Interviewer: How does a binder grip exposed hydrophobic side chains bordered by charges and a flexible, glycine-rich tail? That is the problem posed by the sulfur carrier protein ThiS from a Gemmatimonadaceae bacterium.

The target is: MMERAVSPDGVIPVVNGEERTVAAGSTIGDLLRELSVSADAVVVEHNREIVRDRTRLDSMVLATGDSVEIVHFVGGG

The starting minibinder, of 94 residues, is: PIPPNLELIYVLQLGDNVFAVYFDKKTKKFIISRFPAALFNPDTANPADGNSYKIDNGEDALDVFEMVLEMNHAKDPEKYMAELKAIVEKYEKQ

Predicted complex (target, then binder):
């Protein structure tokens, strides 16, 4: 049976201290793509835990009230 | 200026970026920061003015720094990791 995530309200993680509405079922990977942020250029903390295995970003589903910190460690100097 | 509770414990320049590690004597936590090299002064650089991540313990600090070295294509990451590990272990004993 295929699950359908149809919600016009979405979920509201707090991203770098600001609330952001994303579609229900969105992952951290989806969030990074919406922000046009390369996973290879950032360290991500989800709910105060470092995401060490970046391959998991596409399986980590966001919920309202989740805390996501995105810190760039690759820059043009 | 650097907040008085923070101690700069490691500095590495890779290209145009400086990566600094601080130890917070009050909370016993670490901070890893990135600064543009042109703007970095070890006597005054404040993590609040850079891209910074606060870290609860030494093991996590080492994991994050290794990620940073990989992201920035460090040529000799094992050397830098060994140096940082020795320093982090010293501060964890406090």
């Amino acid at each position: 049976m295929m699950e359908r995530a149809v919600s016009p309200d979405g979920v509201i993680p707090v991203v770098n201290g600001e609330e952001r509405t994303v579609a229900a079922g969105s992952t951290i990977g989806d969030l990074l793509r919406e922000l046009s942020v390369s996973a290879d250029a950032v360290v991500v903390e989800h709910n105060r835990e470092i995401v060490r295995d970046r391959t998991r970003l596409d399986s980590m589903v966001l919920a309202t009230g989740d805390s996501v910190e995105i810190v760039h460690f690759v820059g043009g100097g | 200026p650097i907040p008085p509770n923070l101690e700069l414990i490691y500095v590495l320049q890779l290209g145009d970026n400086v990566f600094a590690v601080y130890f917070d004597k009050k909370t016993k936590k670490f901070i890893i920061s990135r600064f543009p090299a042109a703007l970095f002064n070890p006597d005054t650089a404040n993590p609040a003015d850079g891209n910074s991540y606060k870290i609860d313990n030494g093991e996590d600090a080492l994991d994050v720094f290794e990620m940073v070295l990989e992201m920035n294509h460090a040529k000799d990451p094992e050397k830098y990791m060994a140096e940082l590990k020795a320093i982090v272990e010293k501060y964890e004993k406090q």

Designer: Each variant alters the template, meaning the best binder so far. All structures and outcomes here are computed predictions about the interface, not measurements.

Interviewer: What does Ile32→Phe/Met71→Trp do?

Designer: It is expected to reduce affinity. In the template, strand residue Ile32 meets target Phe73, and helix residue Met71 lies against target Val42, Val43 and Val74. The variant has no reliable placement, perhaps because the rings are too bulky.

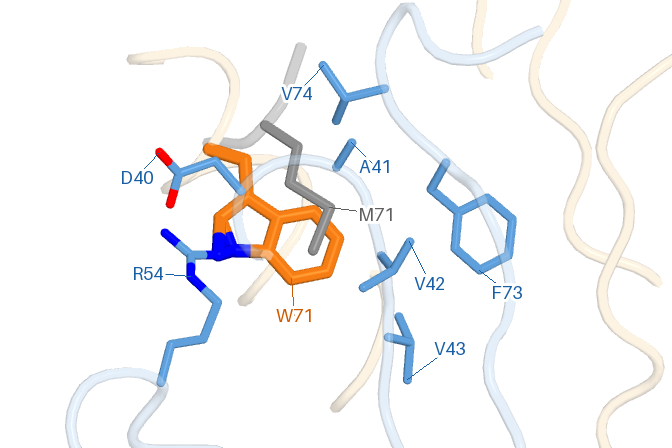
Met71→Trp near target Val42, Val43 and Val74, with the old side chain gray, the new one orange and target residues blue. Here and below, any dashes link polar atoms that lie close in one sampled model; the discussion ignores those that don't recur across predictions.

Interviewer: And Ser33→Tyr/Asn72→Ile?

Designer: A weaker binder is expected, with uncertain docking. Binder Ser33 only grazes target Phe73, but Asn72, on the helix, hydrogen-bonds to that residue's backbone, which an isoleucine side chain cannot do.

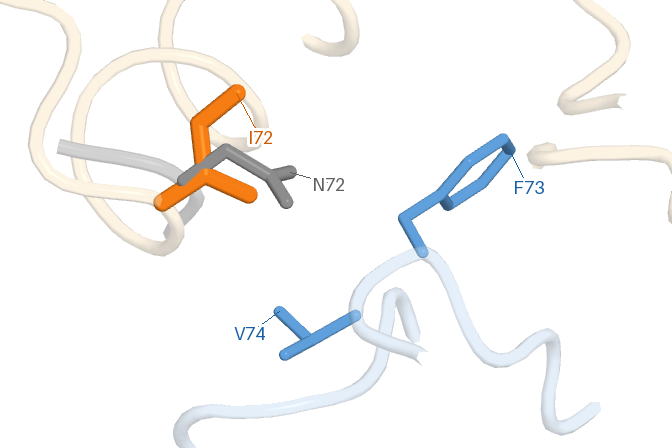
Asn72→Ile, overlaid on the template's pose, near target Phe73 and Val74.

Interviewer: What about Arg34→Ser/Met67→Gln?

Designer: Affinity is expected to fall. Binder Arg34 reaches from a strand to target Phe73 and Gly75, while the helix's Met67 meets target Arg52. Shorter or more polar replacements may cover these poorly, though the new geometry is unresolved.

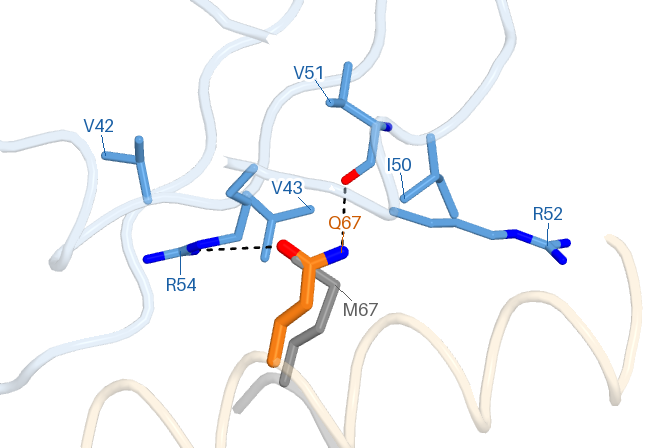
Met67→Gln near target Val43 and Arg52.

Interviewer: And Lys25→Val/Asp56→Ser?

Designer: This is expected to enhance affinity, and it becomes the template. Both positions are in loops. Binder Asp56 only brushes target Arg48, and neither new residue makes a lasting contact, so the contacts leave the gain unexplained.

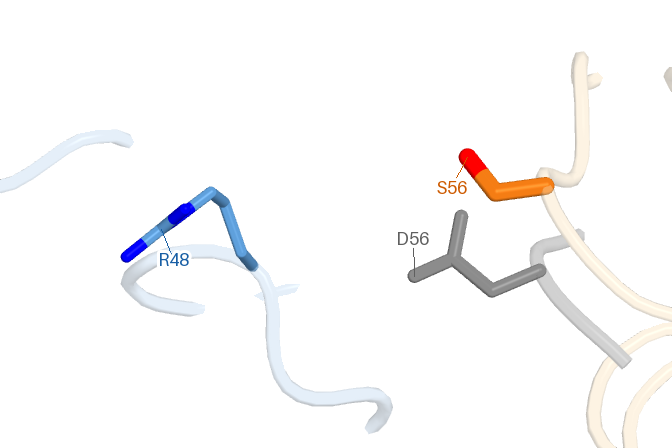
Asp56→Ser near target Arg48.

Interviewer: How does Glu70→Asp/Met71→Arg fare?

Designer: It is expected to be a much weaker binder, with no dependable placement. Binder Glu70 has no stable contact to lose, so the likelier cause is arginine's charge where Met71 meets the target's valines.

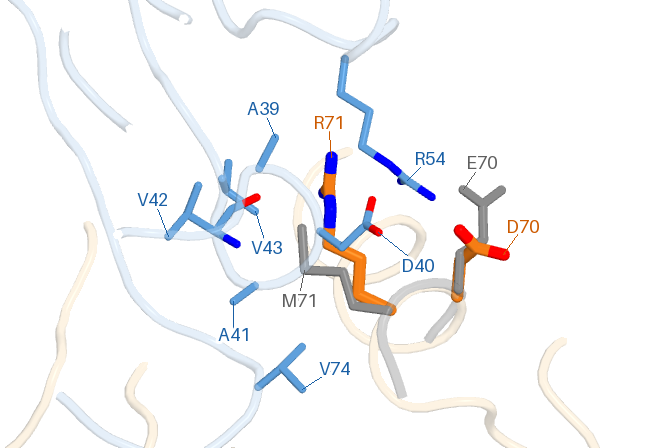
Glu70→Asp/Met71→Arg near target Val42, Val43 and Val74.

Interviewer: And Tyr53→Arg/Met71→Phe?

Designer: That is expected to reduce affinity sharply. Binder Tyr53, on a strand, hydrogen-bonds to target Glu45 and touches target Ile50, Val71 and Phe73. A charge there, or a rigid ring replacing Met71, may fit badly, but no trustworthy arrangement emerges.

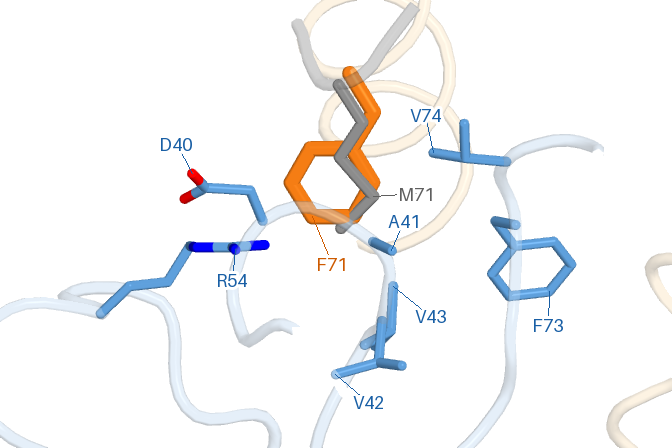
Met71→Phe near target Val42, Val43 and Val74.

Interviewer: What of Ile32→Lys/Asn51→Asp?

Designer: A far weaker binder is expected, its orientation unclear. In the template, strand residue Asn51 hydrogen-bonds to the backbone of target His72. Lysine may put an unwelcome charge beside target Phe73, although the pair does not separate the effects.

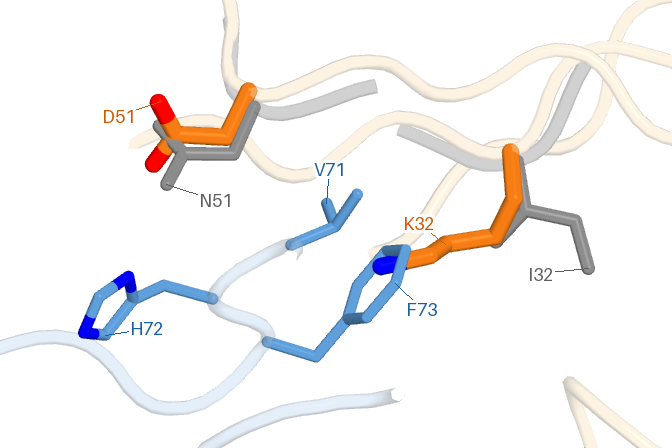
Ile32→Lys/Asn51→Asp, overlaid on the template's pose, near target Val71, His72 and Phe73.

Interviewer: And Tyr53→Met/Asp63→Pro?

Designer: This is expected to enhance affinity greatly, and both substitutions carry forward. Binder Met53 gives up the hydrogen bond to target Glu45, keeps target Ile50, Val71 and Phe73, and adds Val43. Binder Arg34 gains a hydrogen bond to the backbone of target His72. On the helix, Pro63 still touches target Arg52, but the salt bridges from binder positions 60 and 63 disappear. Flexible hydrophobic packing may outweigh those losses, though neither substitution can take sole credit.

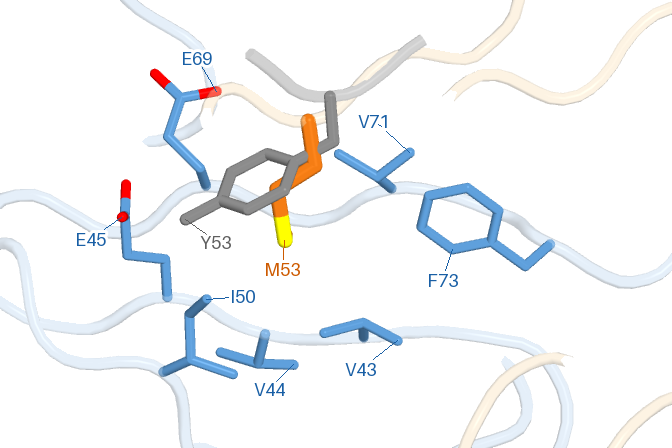
Tyr53→Met near target Val43, Ile50, Val71 and Phe73.

Interviewer: What happens with Phe19→Leu/Ser33→Pro?

Designer: Expected affinity drops steeply, and the docking becomes uncertain. Binder Phe19 rests against target Phe73 from a strand. Leucine removes that aromatic pairing, and proline may distort the neighbouring binder strand.

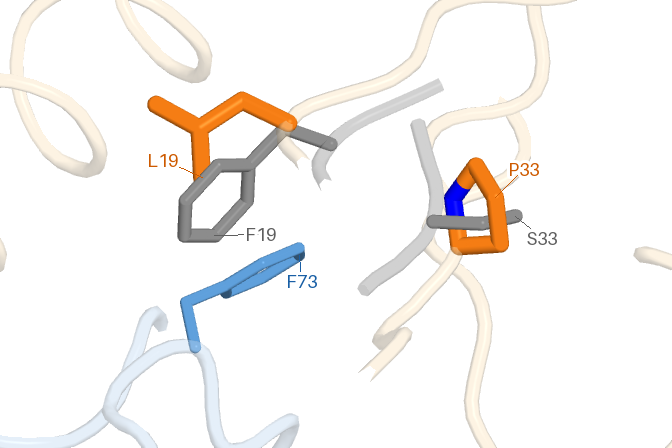
Phe19→Leu/Ser33→Pro near target Phe73.

Interviewer: And Met67→Tyr/Val68→Met?

Designer: It is expected to be a much weaker binder. On the template's helix, Met67 meets target Val43 and Arg52, and Val68 meets target Phe73. Larger residues may crowd this face, but there is no reliable structure to confirm it.

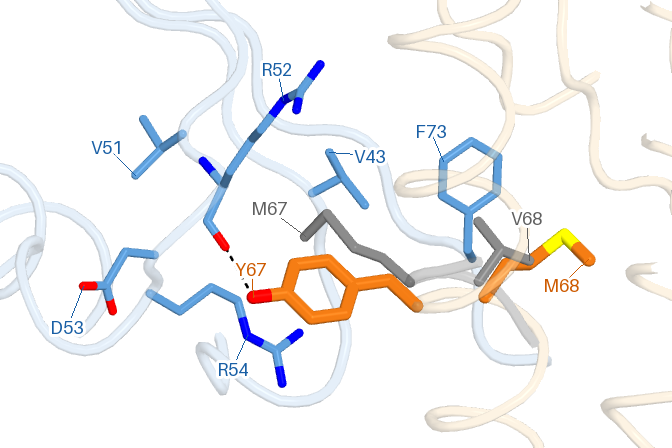
Met67→Tyr/Val68→Met near target Val43, Arg52 and Phe73.

Interviewer: How about Ile32→Ala/Met71→Arg?

Designer: A large loss of affinity is expected, without a settled binding mode. Alanine probably falls short of target Phe73, while arginine again brings charge to the target's valine patch, near target Arg54.

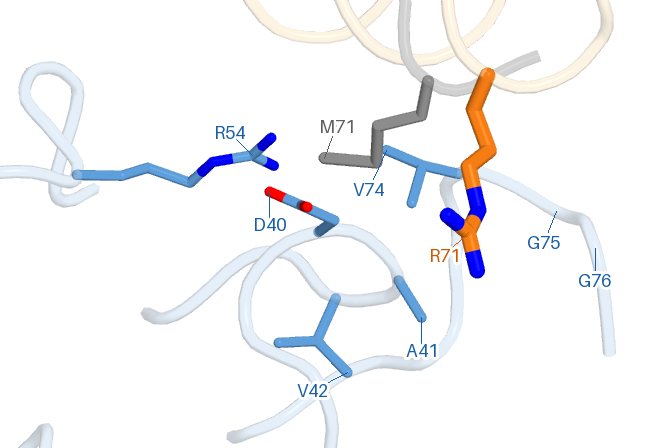
Met71→Arg near target Val42, Arg54 and Val74.

Interviewer: And Phe19→Val/Val68→Met?

Designer: This is expected to reduce affinity greatly. Binder Met68 keeps contact with target Phe73, but Val19 and Ile32 lose it, and binder Met53 leaves target Ile50. New helix contacts with target Ala41, Val43 and Ile50 apparently do not compensate.

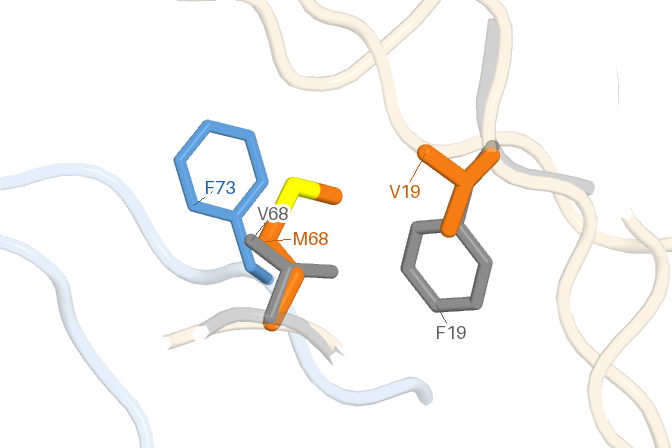
Phe19→Val/Val68→Met near target Phe73.

Interviewer: What does Met53→Ile/Ser56→Val do?

Designer: A far weaker binder is expected, with no convincing placement. Binder Ser56 only skims target Glu45, whereas Met53 spans target Val43, Ile50, Val71 and Phe73. Branched isoleucine may lack the necessary reach.

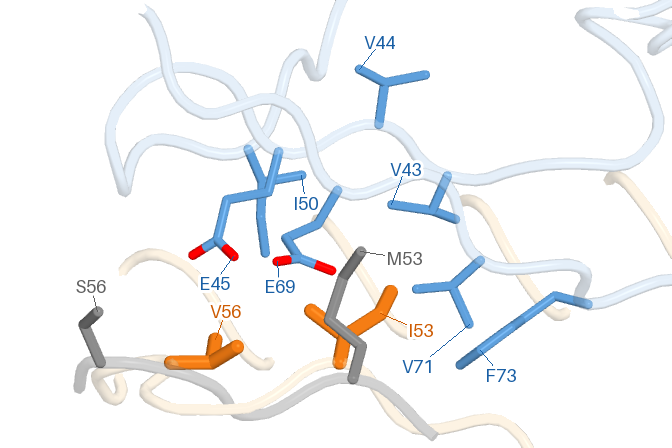
Met53→Ile/Ser56→Val near target Val43, Glu45 and Val71.

Interviewer: And Lys54→Gly/Asn72→Gln?

Designer: Affinity is expected to fall sharply. Binder Gln72 retains the hydrogen bond to target Phe73, but the binder shifts, losing Arg34's bond to target His72 and Met53's contact with target Ile50. Binder Lys54 hardly meets the target, so glycine may act by loosening its strand.

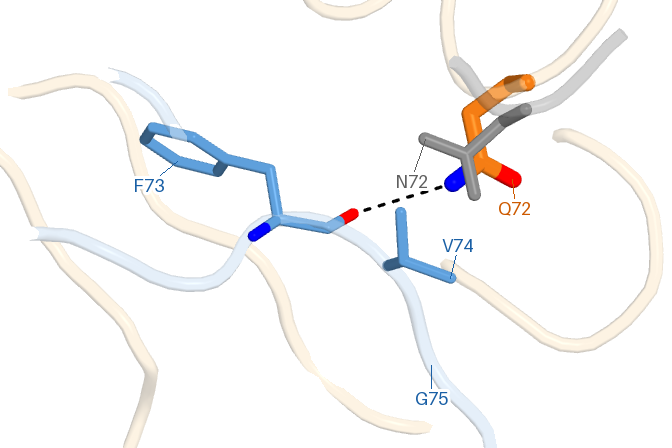
Asn72→Gln near target Phe73, Val74 and Gly75.

Interviewer: What about Arg34→Gln/Ser56→Phe?

Designer: It is expected to be a much weaker binder. Binder Phe56 reaches target Ile50, and Lys54 gains salt bridges to target Glu45 and Glu69. However, Gln34 loses target His72 and Val74, and Met53 loses target Val43, Ile50 and Val71. Added salt bridges seem a poor exchange for that packing.

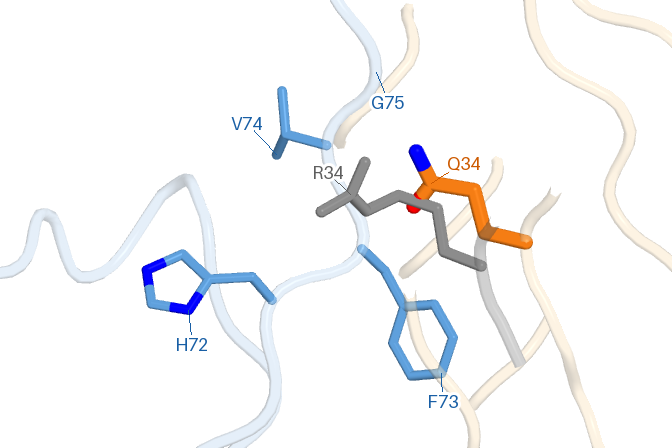
Arg34→Gln near target His72, Phe73 and Val74.

Interviewer: And Phe19→Leu/Arg34→Gln?

Designer: That is expected to reduce affinity. Binder Gln34 and Asn17 gain hydrogen bonds to the backbone of target Val74, but those to target His72 and Phe73 vanish, and Leu19 makes no persistent contact.

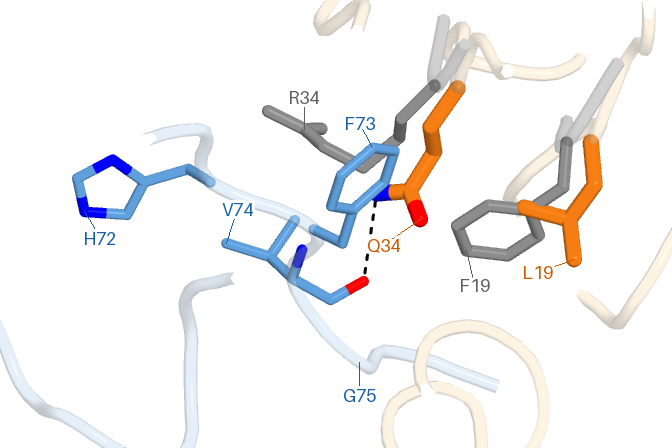
Phe19→Leu/Arg34→Gln near target His72, Phe73 and Val74.

Interviewer: How does Phe19→Met/Val68→Ser fare?

Designer: A weaker binder is expected. Both new residues still touch target Phe73, so the cost may be indirect: binder Met53 loses target Ile50 and Phe73, and Arg34 loses its bond to target His72.

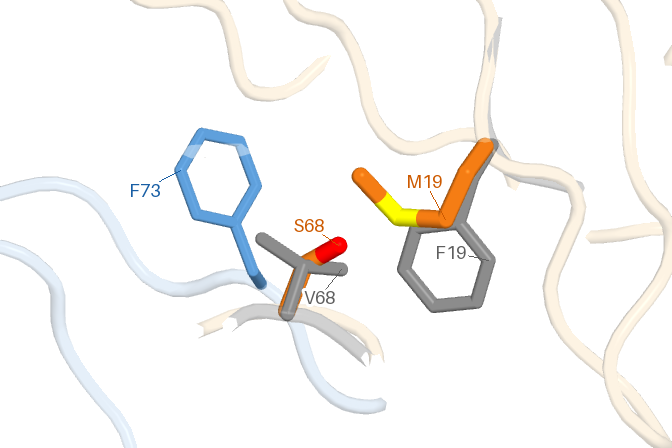
Phe19→Met/Val68→Ser near target Phe73.

Interviewer: And Asn17→Thr/Asn51→Asp?

Designer: It is expected to be a much stronger binder, and it becomes the template. Strand residue Thr17 settles against target Gly75, which asparagine only grazes, while binder position 51 stays peripheral. Binder Ser56 gains hydrogen bonds to target Glu45, Met53 trades target Ile50 for Glu69, and Phe19 leaves target Phe73. The gain may reflect this wider adjustment. Since Asp51 is tolerated here, Lys32 looks the likelier problem in their earlier pairing, though the templates differ.

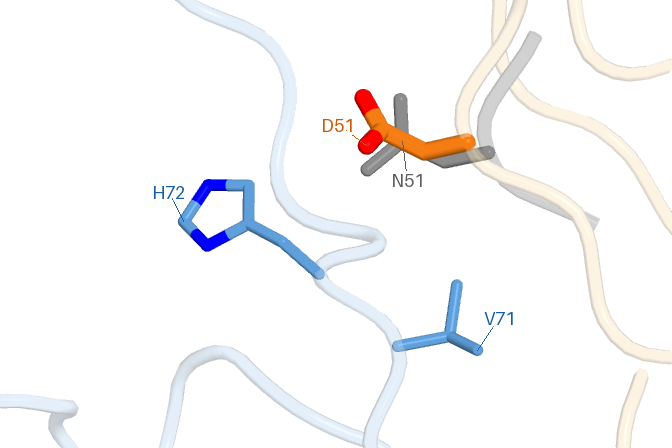
Asn51→Asp near target Val71 and His72.

Interviewer: Which design is best overall?

Designer: The one carrying Asn17→Thr/Lys25→Val/Asn51→Asp/Tyr53→Met/Asp56→Ser/Asp63→Pro. Its interface is confidently modelled, and it is expected to bind far more strongly than the starting design.

Its sequence is: PIPPNLELIYVLQLGDTVFAVYFDVKTKKFIISRFPAALFNPDTANPADGDSMKISNGEDALPVFEMVLEMNHAKDPEKYMAELKAIVEKYEKQ

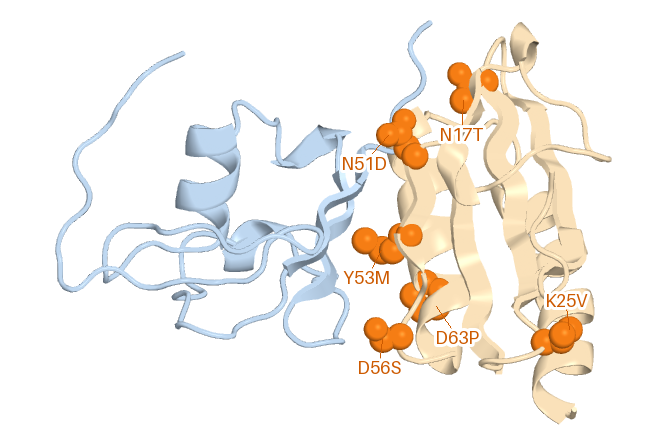
The final complex, with the target pale blue, the binder pale orange and side chains that differ from the start as orange spheres.

Interviewer: So what does this target want from a binder?

Designer: The predictions favor hydrophobic cover for target Phe73 and the nearby valines: medium aliphatic side chains such as binder Ile32, Val64 and Val68, and flexible methionines at 53, 67 and 71. Every variant replacing binder Phe19 fares worse, although its contact is absent from the final model.

They also favor hydrogen bonds from binder Arg34 and Asn72 to the backbone leading into the target's tail, with Thr17 alongside. At the charged rim, the small, polar Ser56 bonds to target Glu45, and the acidic Asp60 pairs with target Arg52 in the final model.

They disfavor charges or aromatic rings at binder positions 32 and 71, extra bulk at 67 and 68, shortening Arg34, and gaining salt bridges at the expense of hydrophobic packing. Because the substitutions come in pairs, each single-position preference remains an inference.